An antibody Fv against bacterial PqqD

A glutamate flanked by a tyrosine and a serine stands out at this site, on a loop between two helices of the bacterial pyrroloquinoline quinone biosynthesis protein PqqD. The structures and binding effects described here are plausible, but all are computed predictions rather than measurements.

Target: MDPTPTGTTRTTSGTRPFVEVSGTDRPRLARHVRLAYSRTRQRPVLLHPETVVVLNGSGAEILKLCDGRHTVAEIMAELGTRYESVPDDQVRRFLARLVARRWVELADG

Starting Fv: VH: EVQLVQSGAEVKKPGSSVKVSCKASGYTFTDYNMHWVRQAPGQGLEWIGEIAPLFDNTKYNQKFKDRATLTVDKSTSTAYMELSSLRSEDTAVYYCARGGGPGYRGALAVWGQGTLVTVSS VL: DIQMTQSPSSVSASVGDRVTITCKASQSISNNLAWYQQKPGKSPKLLIYKGNNLASGVPSRFSDSGSGTDFTLTISSLQPEDFATYFCQQSYERPLTFGGGTKVEIK

In silico complex, binder last:
């Protein structure tokens, strides 16, 4: 039996497996997803063709940096230039949830 | 002008809880951590913990971990510190203090006026 | 936890004197040190942060020197408004910890 310690299952195709987001991943919004500000709700929102998701402030700040060019490590560093403490666990879990839902995609770096 | 305005003095019985509020104004509430520090009469300063309002992330001094709860209400720009199972040793002035941002590295740039909490029978 | 030891616990001085207050950390904190001034019945006020950076509105007679474990707050020419208690604070790690304070009194 091959010992295949595949430490990461990346969700790039639309399934909902266990998702692990690493510091070298390069997240971006999925093709049909857009970050916007809703004046009616006075909140940032994530627009998907069939849904509108209201974001909290931390979600919006993270997703502004998800351009497919920044690694997660670089996103953490950029957030750290503005905020005193940035919880790595929470940021990675937030991104993992959006990857599982197909709203964020990962590129390996 | 940046201001932190705290709730009024409280007298509590041993074993009860107190919840102190800290209303922030003059800045973007989610940009800075809020810290809580206490000072017993004639004593030095003791850090209780901090909360990052944007992330709802808290860090506690281990001494208080089981009794202190830090929360925020972002819609009112208000931070709260709740301390449970009060003892006479908890008699102190409780301060909220805003961090200065990443460049301050945990230095406490702005302080509330303090809230005296007296714990007595 | 990092212990912060201030000395002296009090100092008697006259207007115009040079006053020095020392703060020693139980381990290296690099330059992650802040100084506060507290007058009776008032909240602490930030004087100096992250080594020798003066907070807004703080007079240049206040300075910090040192790095690692040993830090010194200097008031180059004491003014009447400087009679207060001074605290150092490390921010290298959590929990944030303060020195025991140094009371500067009029002689």
């Amino acid at each position: 039996m091959d010992p295949t310690p595949t430490g990461t299952t990346r969700t790039t195709s639309g399934t909902r497996p266990f998702v692990e987001v690493s510091g070298t991943d390069r997240p971006r919004l999925a093709r049909h997803v857009r970050l916007a500000y809703s004046r009616t709700r006075q909140r940032p929102v994530l627009l998907h063709p069939e849904t509108v998701v209201v974001l909290n402030g931390s979600g919006a700040e993270i997703l502004k940096l998800c351009d497919g060019r920044h690694t997660v490590a670089e996103i953490m560093a950029e957030l750290g230039t503005r905020y005193e403490s940035v919880p790595d666990d929470q940021v990675r879990r937030f991104l993992a949830r959006l990857v599982a839902r197909r709203w964020v995609e990962l590129a390996d770096g | 002008e940046v201001q932190l305005v705290q709730s009024g003095a409280e007298v509590k019985k041993p074993g009860s809880s107190v919840k102190v509020s800290c209303k922030a104004s003059g800045y973007t509430f989610t940009d800075y951590n809020m810290h809580w520090v206490r000072q017993a009469p004639g004593q030095g300063l003791e850090w209780i913990g901090e909360i990052a309002p944007l992330f709802d992330n808290t860090k506690y001094n281990q001494k208080f971990k089981d009794r202190a709860t830090l929360t925020v209400d972002k819609s009112t720009s208000t931070a709260y510190m709740e301390l449970s199972s009060l003892r006479s040793e908890d008699t102190a002035v409780y301060y909220c203090a805003r961090g200065g941002g990443p460049g301050y590295r945990g230095a406490l740039a702005v302080w509330g006026q303090g809230t005296l909490v007296t714990v007595s029978s | 936890d990092i212990q912060m030891t201030q000395s002296p616990s009090s100092v008697s001085a006259s207007v115009g004197d040079r006053v020095t207050i020392t703060c020693k950390a139980s381990q290296s904190i690099s330059n992650n040190l802040a100084w506060y001034q507290q007058k009776p019945g008032k909240s602490p006020k930030l004087l100096i942060y992250k080594g020798n950076n003066l907070a807004s509105g703080v007079p240049s007679r206040f300075s910090d020197s040192g790095s690692g474990t040993d830090f010194t707050l200097t008031i180059s020419s004491l003014q009447p408004e400087d009679f207060a208690t001074y605290f150092c604070q490390q921010s290298y790690e959590r929990p944030l910890t303060f020195g025991g304070g140094t009371k500067v009194e009029i002689k």

Numbering runs sequentially along each chain. The glutamate is target E84, and the starting contacts come from VH, with VL standing apart. In CDR-H1, D31 forms a salt bridge with target R82, and N33 meets target E84 and S85. CDR-H2 spans the loop and neighbouring helices, while CDR-H3 rests on target T81 through E84. Each variant is made from the best design so far, the template, and compared with it.

VH P102K leaves predicted affinity far below the template's. This CDR-H3 proline lies against target T81, R82, Y83 and E84, where helix turns into loop. With lysine there is no reliable pose, perhaps because a long, flexible cation fits poorly where a compact ring sat beside target R82.

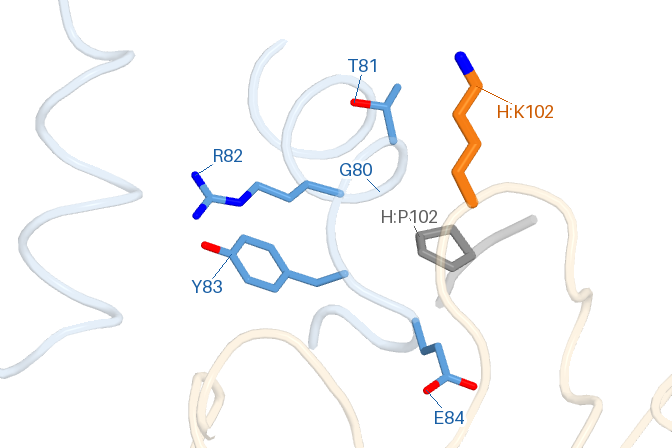
VH P102K is laid onto the template's pose near target G80 through E84, with the old side chain gray, the new one orange and target residues blue. Only one of the repeated predictions is pictured each time, with dashes for its possible hydrogen bonds; some don't hold up in repeat predictions, and the text doesn't count them.

The VH N33S variant is expected to lose much of its affinity. Asparagine rests against target E84, makes a backbone hydrogen bond with it and also bonds to target S85. The serine complex is too uncertain to read, but the shorter side chain may be unable to serve both residues.

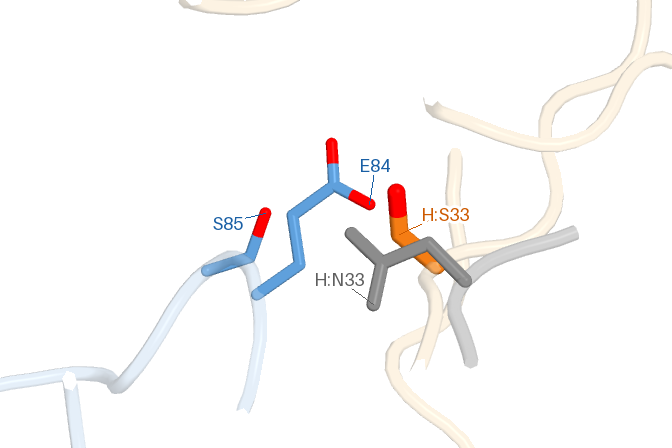
VH N33S is shown with target E84 and S85.

What VH L54N produces is much weaker predicted binding. The CDR-H2 leucine covers target G57, S58 and Y83, whereas asparagine yields no dependable placement. A small amide is probably a poor cover for a patch made of helix backbone and an aromatic ring.

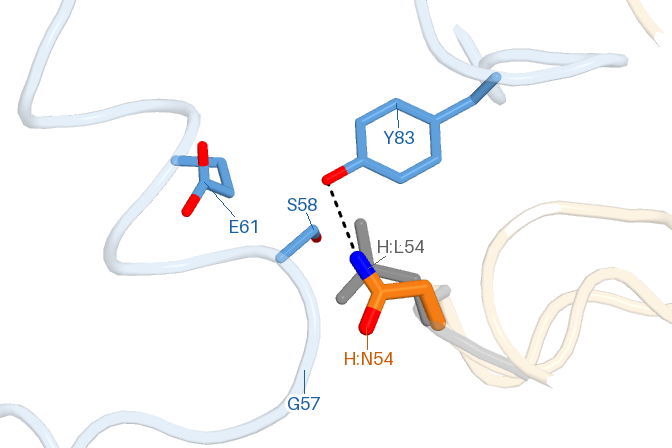
VH L54N is shown with target G57, S58, E61 and Y83.

The computed outcome of VH N33Y is a large loss of engagement. The asparagine's hydrogen bonds to target E84 and S85 give way to an unresolved pose. Since both a smaller and a larger hydroxyl-bearing residue fare badly, I suspect the size and geometry of the amide matter.

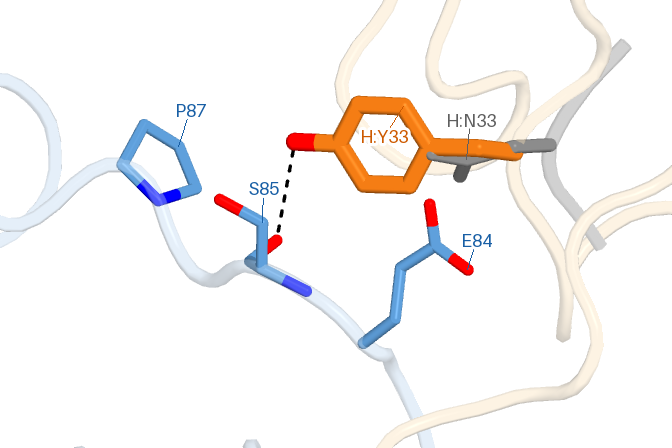
VH N33Y appears beside target E84, S85 and P87.

With VH L54F, predicted affinity improves over the template. Phenylalanine keeps the leucine's contacts with target G57, S58 and Y83 and extends to E61, so a broad, flat ring seems to cover this patch more fully. Elsewhere, VH H35 gains a hydrogen bond to target E84 and VH N57 gains one to target Q90, although VH E50 now sits near the like charge of target E84. This variant becomes the template.

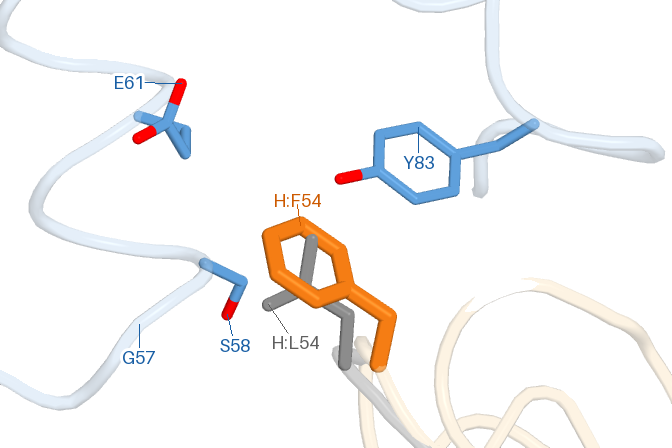
VH L54F appears beside target G57, S58, E61 and Y83.

The VH F55R variant is predicted to lose affinity heavily. This phenylalanine nestles among target S58, Y83, V86 and P87, with a backbone hydrogen bond to target Q90. Arginine gives no trustworthy pose, plausibly because that largely nonpolar surface offers little to compensate a buried charge.

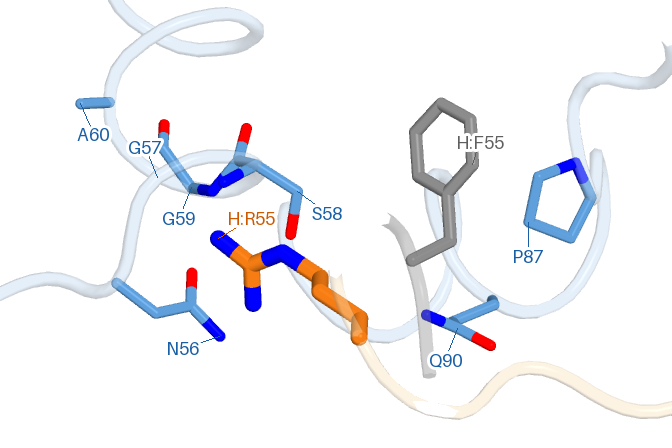
VH F55R is laid onto the template's pose near target S58, P87 and Q90.

VH D56S produces far weaker binding in the model. Aspartate only grazes target Q90, and serine makes no lasting contact. The backbone hydrogen bond between VH F55 and target Q90 disappears, and target E84 loses both its bond to VH H35 and its proximity to VH E50. The aspartate may therefore act indirectly, by shaping CDR-H2.

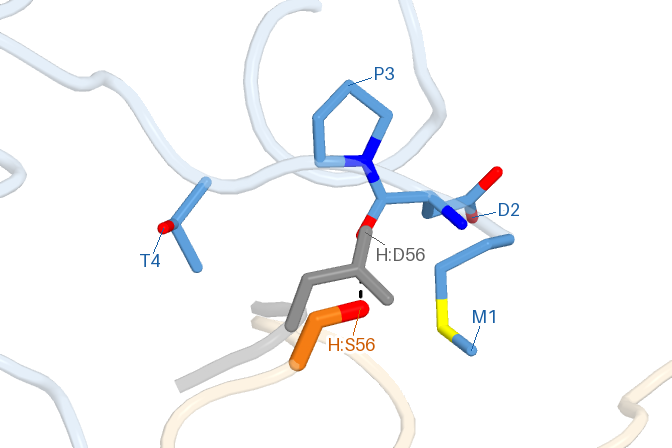
VH D56S is shown with target M1, D2, P3 and T4.

For VH F55Q, the predicted outcome is a steep loss of engagement. The complex cannot be placed with confidence once the ring against target Y83, V86 and P87 is gone. Glutamine is neutral, so charge alone cannot account for both swaps here, and lost hydrophobic packing is the likelier common cause.

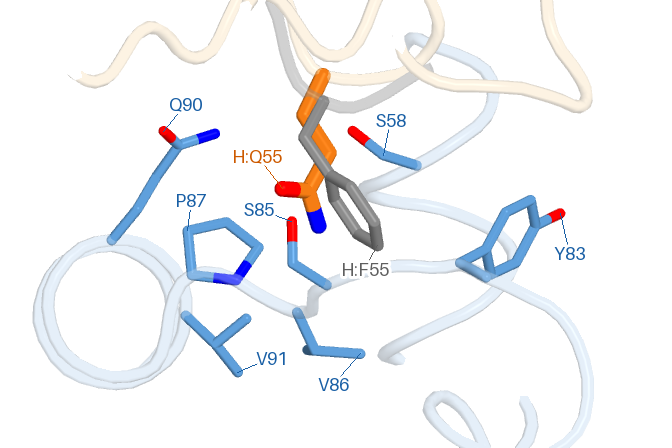
VH F55Q is laid onto the template's pose near target S58, Y83, V86, P87 and Q90.

After VH N57F, modelled affinity is greatly diminished. Asparagine touches target P87 and hydrogen-bonds to target Q90. Phenylalanine touches both, but its ring cannot make that bond, and the backbone bond from VH F55 to target Q90 goes too. Extra packing apparently does not repay the polar contacts lost at this edge.

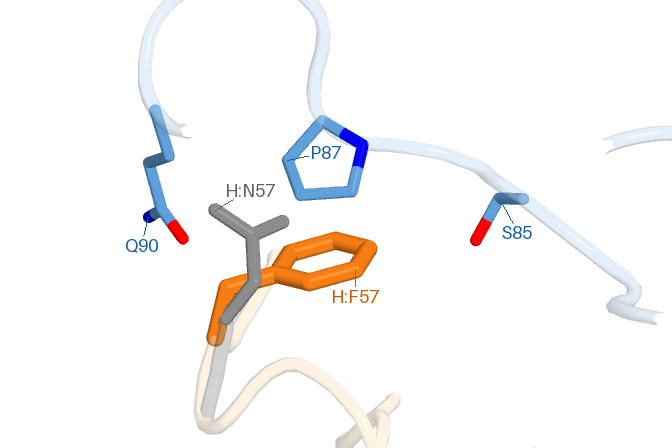
VH N57F appears beside target S85, P87 and Q90.

The VH Y104R variant is predicted to gain affinity. Neither tyrosine nor arginine holds a steady contact with the target, so the effect looks indirect. Target E84 gains a backbone-to-backbone hydrogen bond with VH D31, a backbone bond from VH G101 and packing from VH R105, while losing its bond to VH H35. CDR-H3 may settle differently around the glutamate, and the added positive charge may help. The swap joins VH L54F in the template.

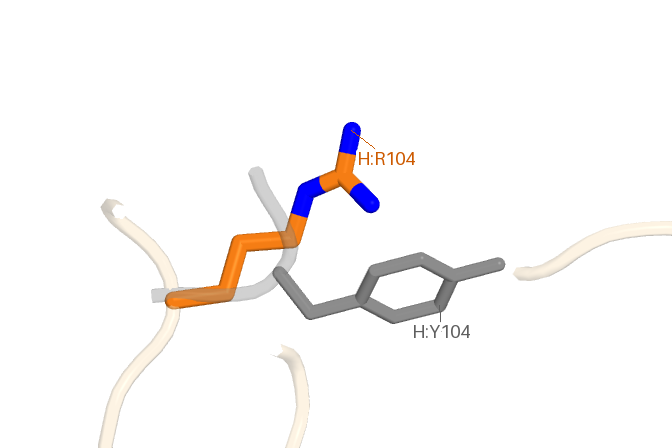
VH Y104R is shown with no target residue close enough to draw.

What VH F54I produces is much weaker computed binding. Isoleucine still meets target G57, S58 and Y83 but falls short of E61. The bonds from VH D31 and G101 to target E84 vanish, as does that from VH N57 to target Q90, though VH G106 gains a backbone bond to the glutamate. Like the comparison with leucine, this suggests that the ring's reach matters beyond simple hydrophobicity.

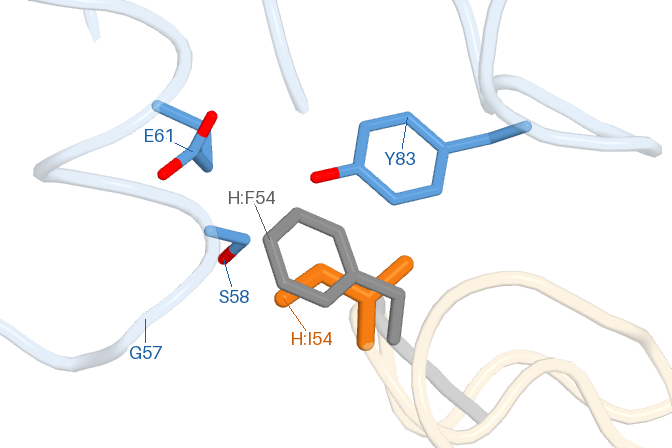
VH F54I is shown with target G57, S58, E61 and Y83.

The outcome of VH G106I is a large predicted loss of engagement. Both residues merely brush target E84, but with isoleucine the neighbouring VH R105 no longer lies against target E84 and S85. Glycine probably allows a backbone shape that a branched side chain resists.

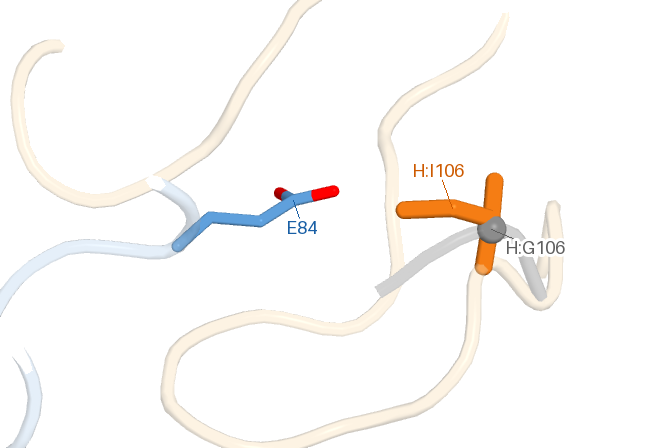
VH G106I appears beside target E84.

With VH R105F, predicted affinity falls below the template's. Arginine lies along target E84 and S85, while phenylalanine retains only S85. The ring gives up both contact with the glutamate and a complementary charge, and either could explain the decline.

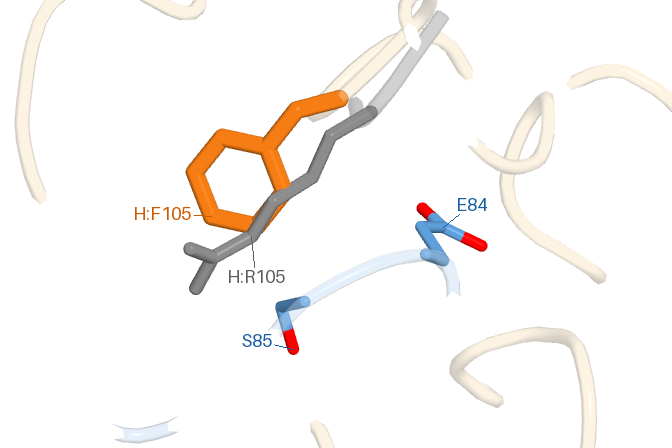
VH R105F is shown with target E84 and S85.

The VH R105E variant is expected to lose affinity. The new glutamate keeps contact with target E84 but lets go of S85, and it places one acid near another. Neither replacement touches both residues or carries a positive charge, which may be why arginine is preferred. A new backbone hydrogen bond from VH G100 to target E84 does not make up the difference.

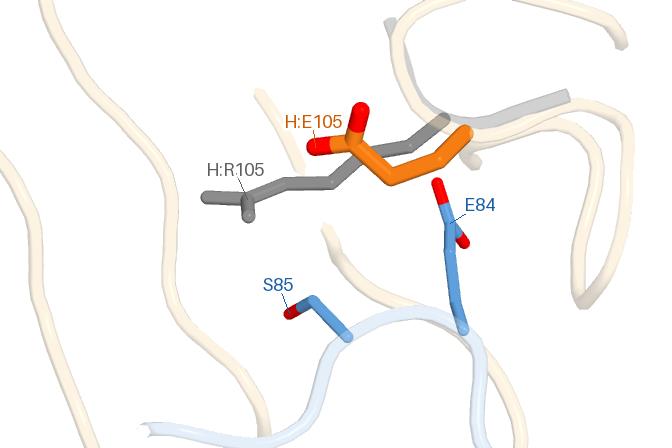
VH R105E appears beside target E84 and S85.

VH G99A produces far weaker modelled binding. The glycine makes only glancing contact with target E84, yet adding a methyl group leaves the pose uncertain. The contacts do not explain this, though tight space or a backbone requirement in CDR-H3 could.

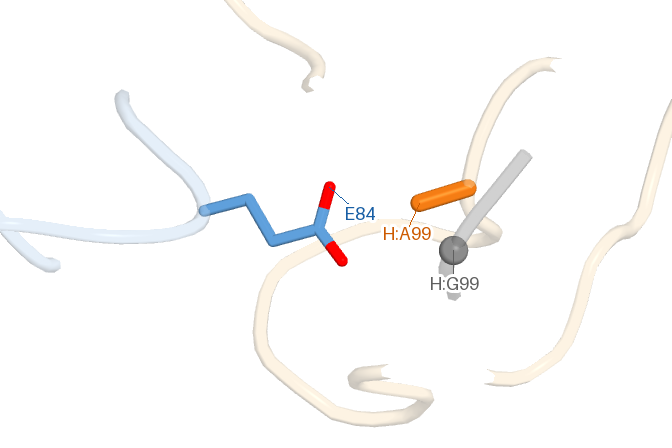
VH G99A is shown with target E84.

For VH F55Y, the computed outcome is a severe loss of engagement. Tyrosine preserves the ring that sat among target S58, Y83, V86 and P87, yet no convincing pose emerges. There may be no room or bonding partner for its hydroxyl. Arginine, glutamine and tyrosine all bring polarity to a spot that seems to favor a plain hydrophobic ring.

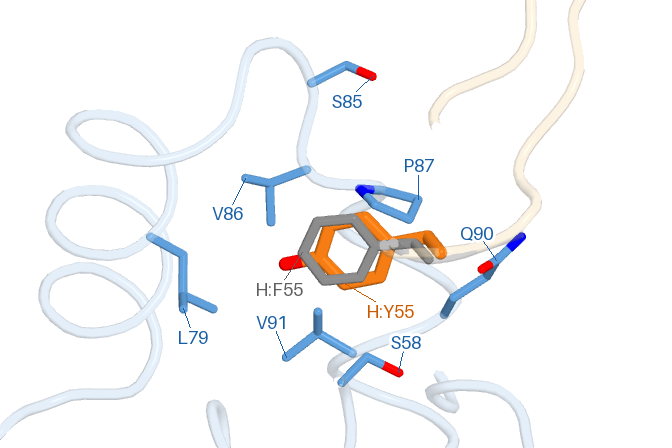
VH F55Y appears among target S58, L79, V86, P87, Q90 and V91.

VH A52K leaves predicted affinity sharply diminished. Alanine scarcely reaches target S85, whereas lysine presses against target S85 and P87. VH R105 loses its contact with target S85 and gains hydrogen bonds to the backbone of target G80 and E84. The added contacts bring no net benefit, possibly because lysine crowds the loop and is costly to remove from water.

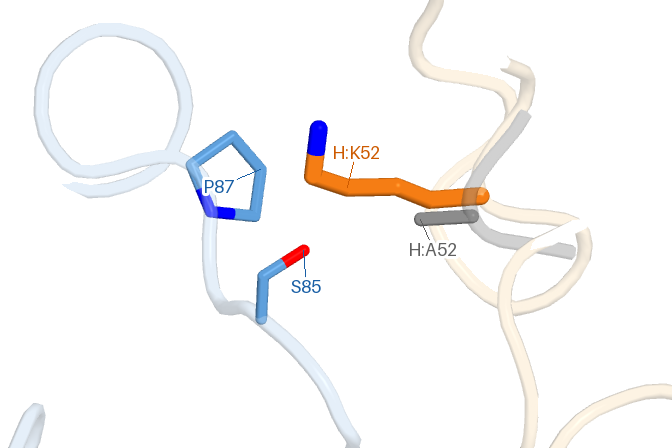
VH A52K is shown with target S85 and P87.

The best design overall carries VH L54F/Y104R with VL unchanged. It is predicted to bind far better than the starting Fv, and its interface is modelled with confidence.

Final Fv: VH: EVQLVQSGAEVKKPGSSVKVSCKASGYTFTDYNMHWVRQAPGQGLEWIGEIAPFFDNTKYNQKFKDRATLTVDKSTSTAYMELSSLRSEDTAVYYCARGGGPGRRGALAVWGQGTLVTVSS VL: DIQMTQSPSSVSASVGDRVTITCKASQSISNNLAWYQQKPGKSPKLLIYKGNNLASGVPSRFSDSGSGTDFTLTISSLQPEDFATYFCQQSYERPLTFGGGTKVEIK

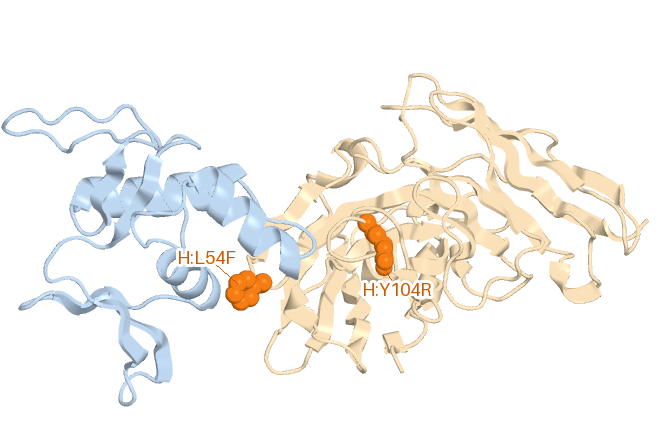
The final complex has the target in pale blue and the binder in pale orange, with the VH L54F/Y104R side chains as orange spheres.

The predictions favor a binder that surrounds target E84 and S85 with polar contacts and covers the adjoining surface with aromatic rings. That means phenylalanine at VH 54, reaching from target Y83 to E61, and phenylalanine at VH 55, against target V86 and P87. Asparagines at VH 33 and 57 supply hydrogen bonds to the target's loop and Q90, while VH D31 pairs with target R82. In CDR-H3, the models favor the backbone bond from G101, proline at 102, arginine at 105 against target E84 and S85, and arginine at 104, apparently acting indirectly.

They disfavor polar replacements at VH 54 and 55, an aromatic ring in place of either asparagine, and added bulk at VH A52, G99 or G106. Those small residues and VH D56 hardly meet the target, yet each swap tried there carries a large predicted cost.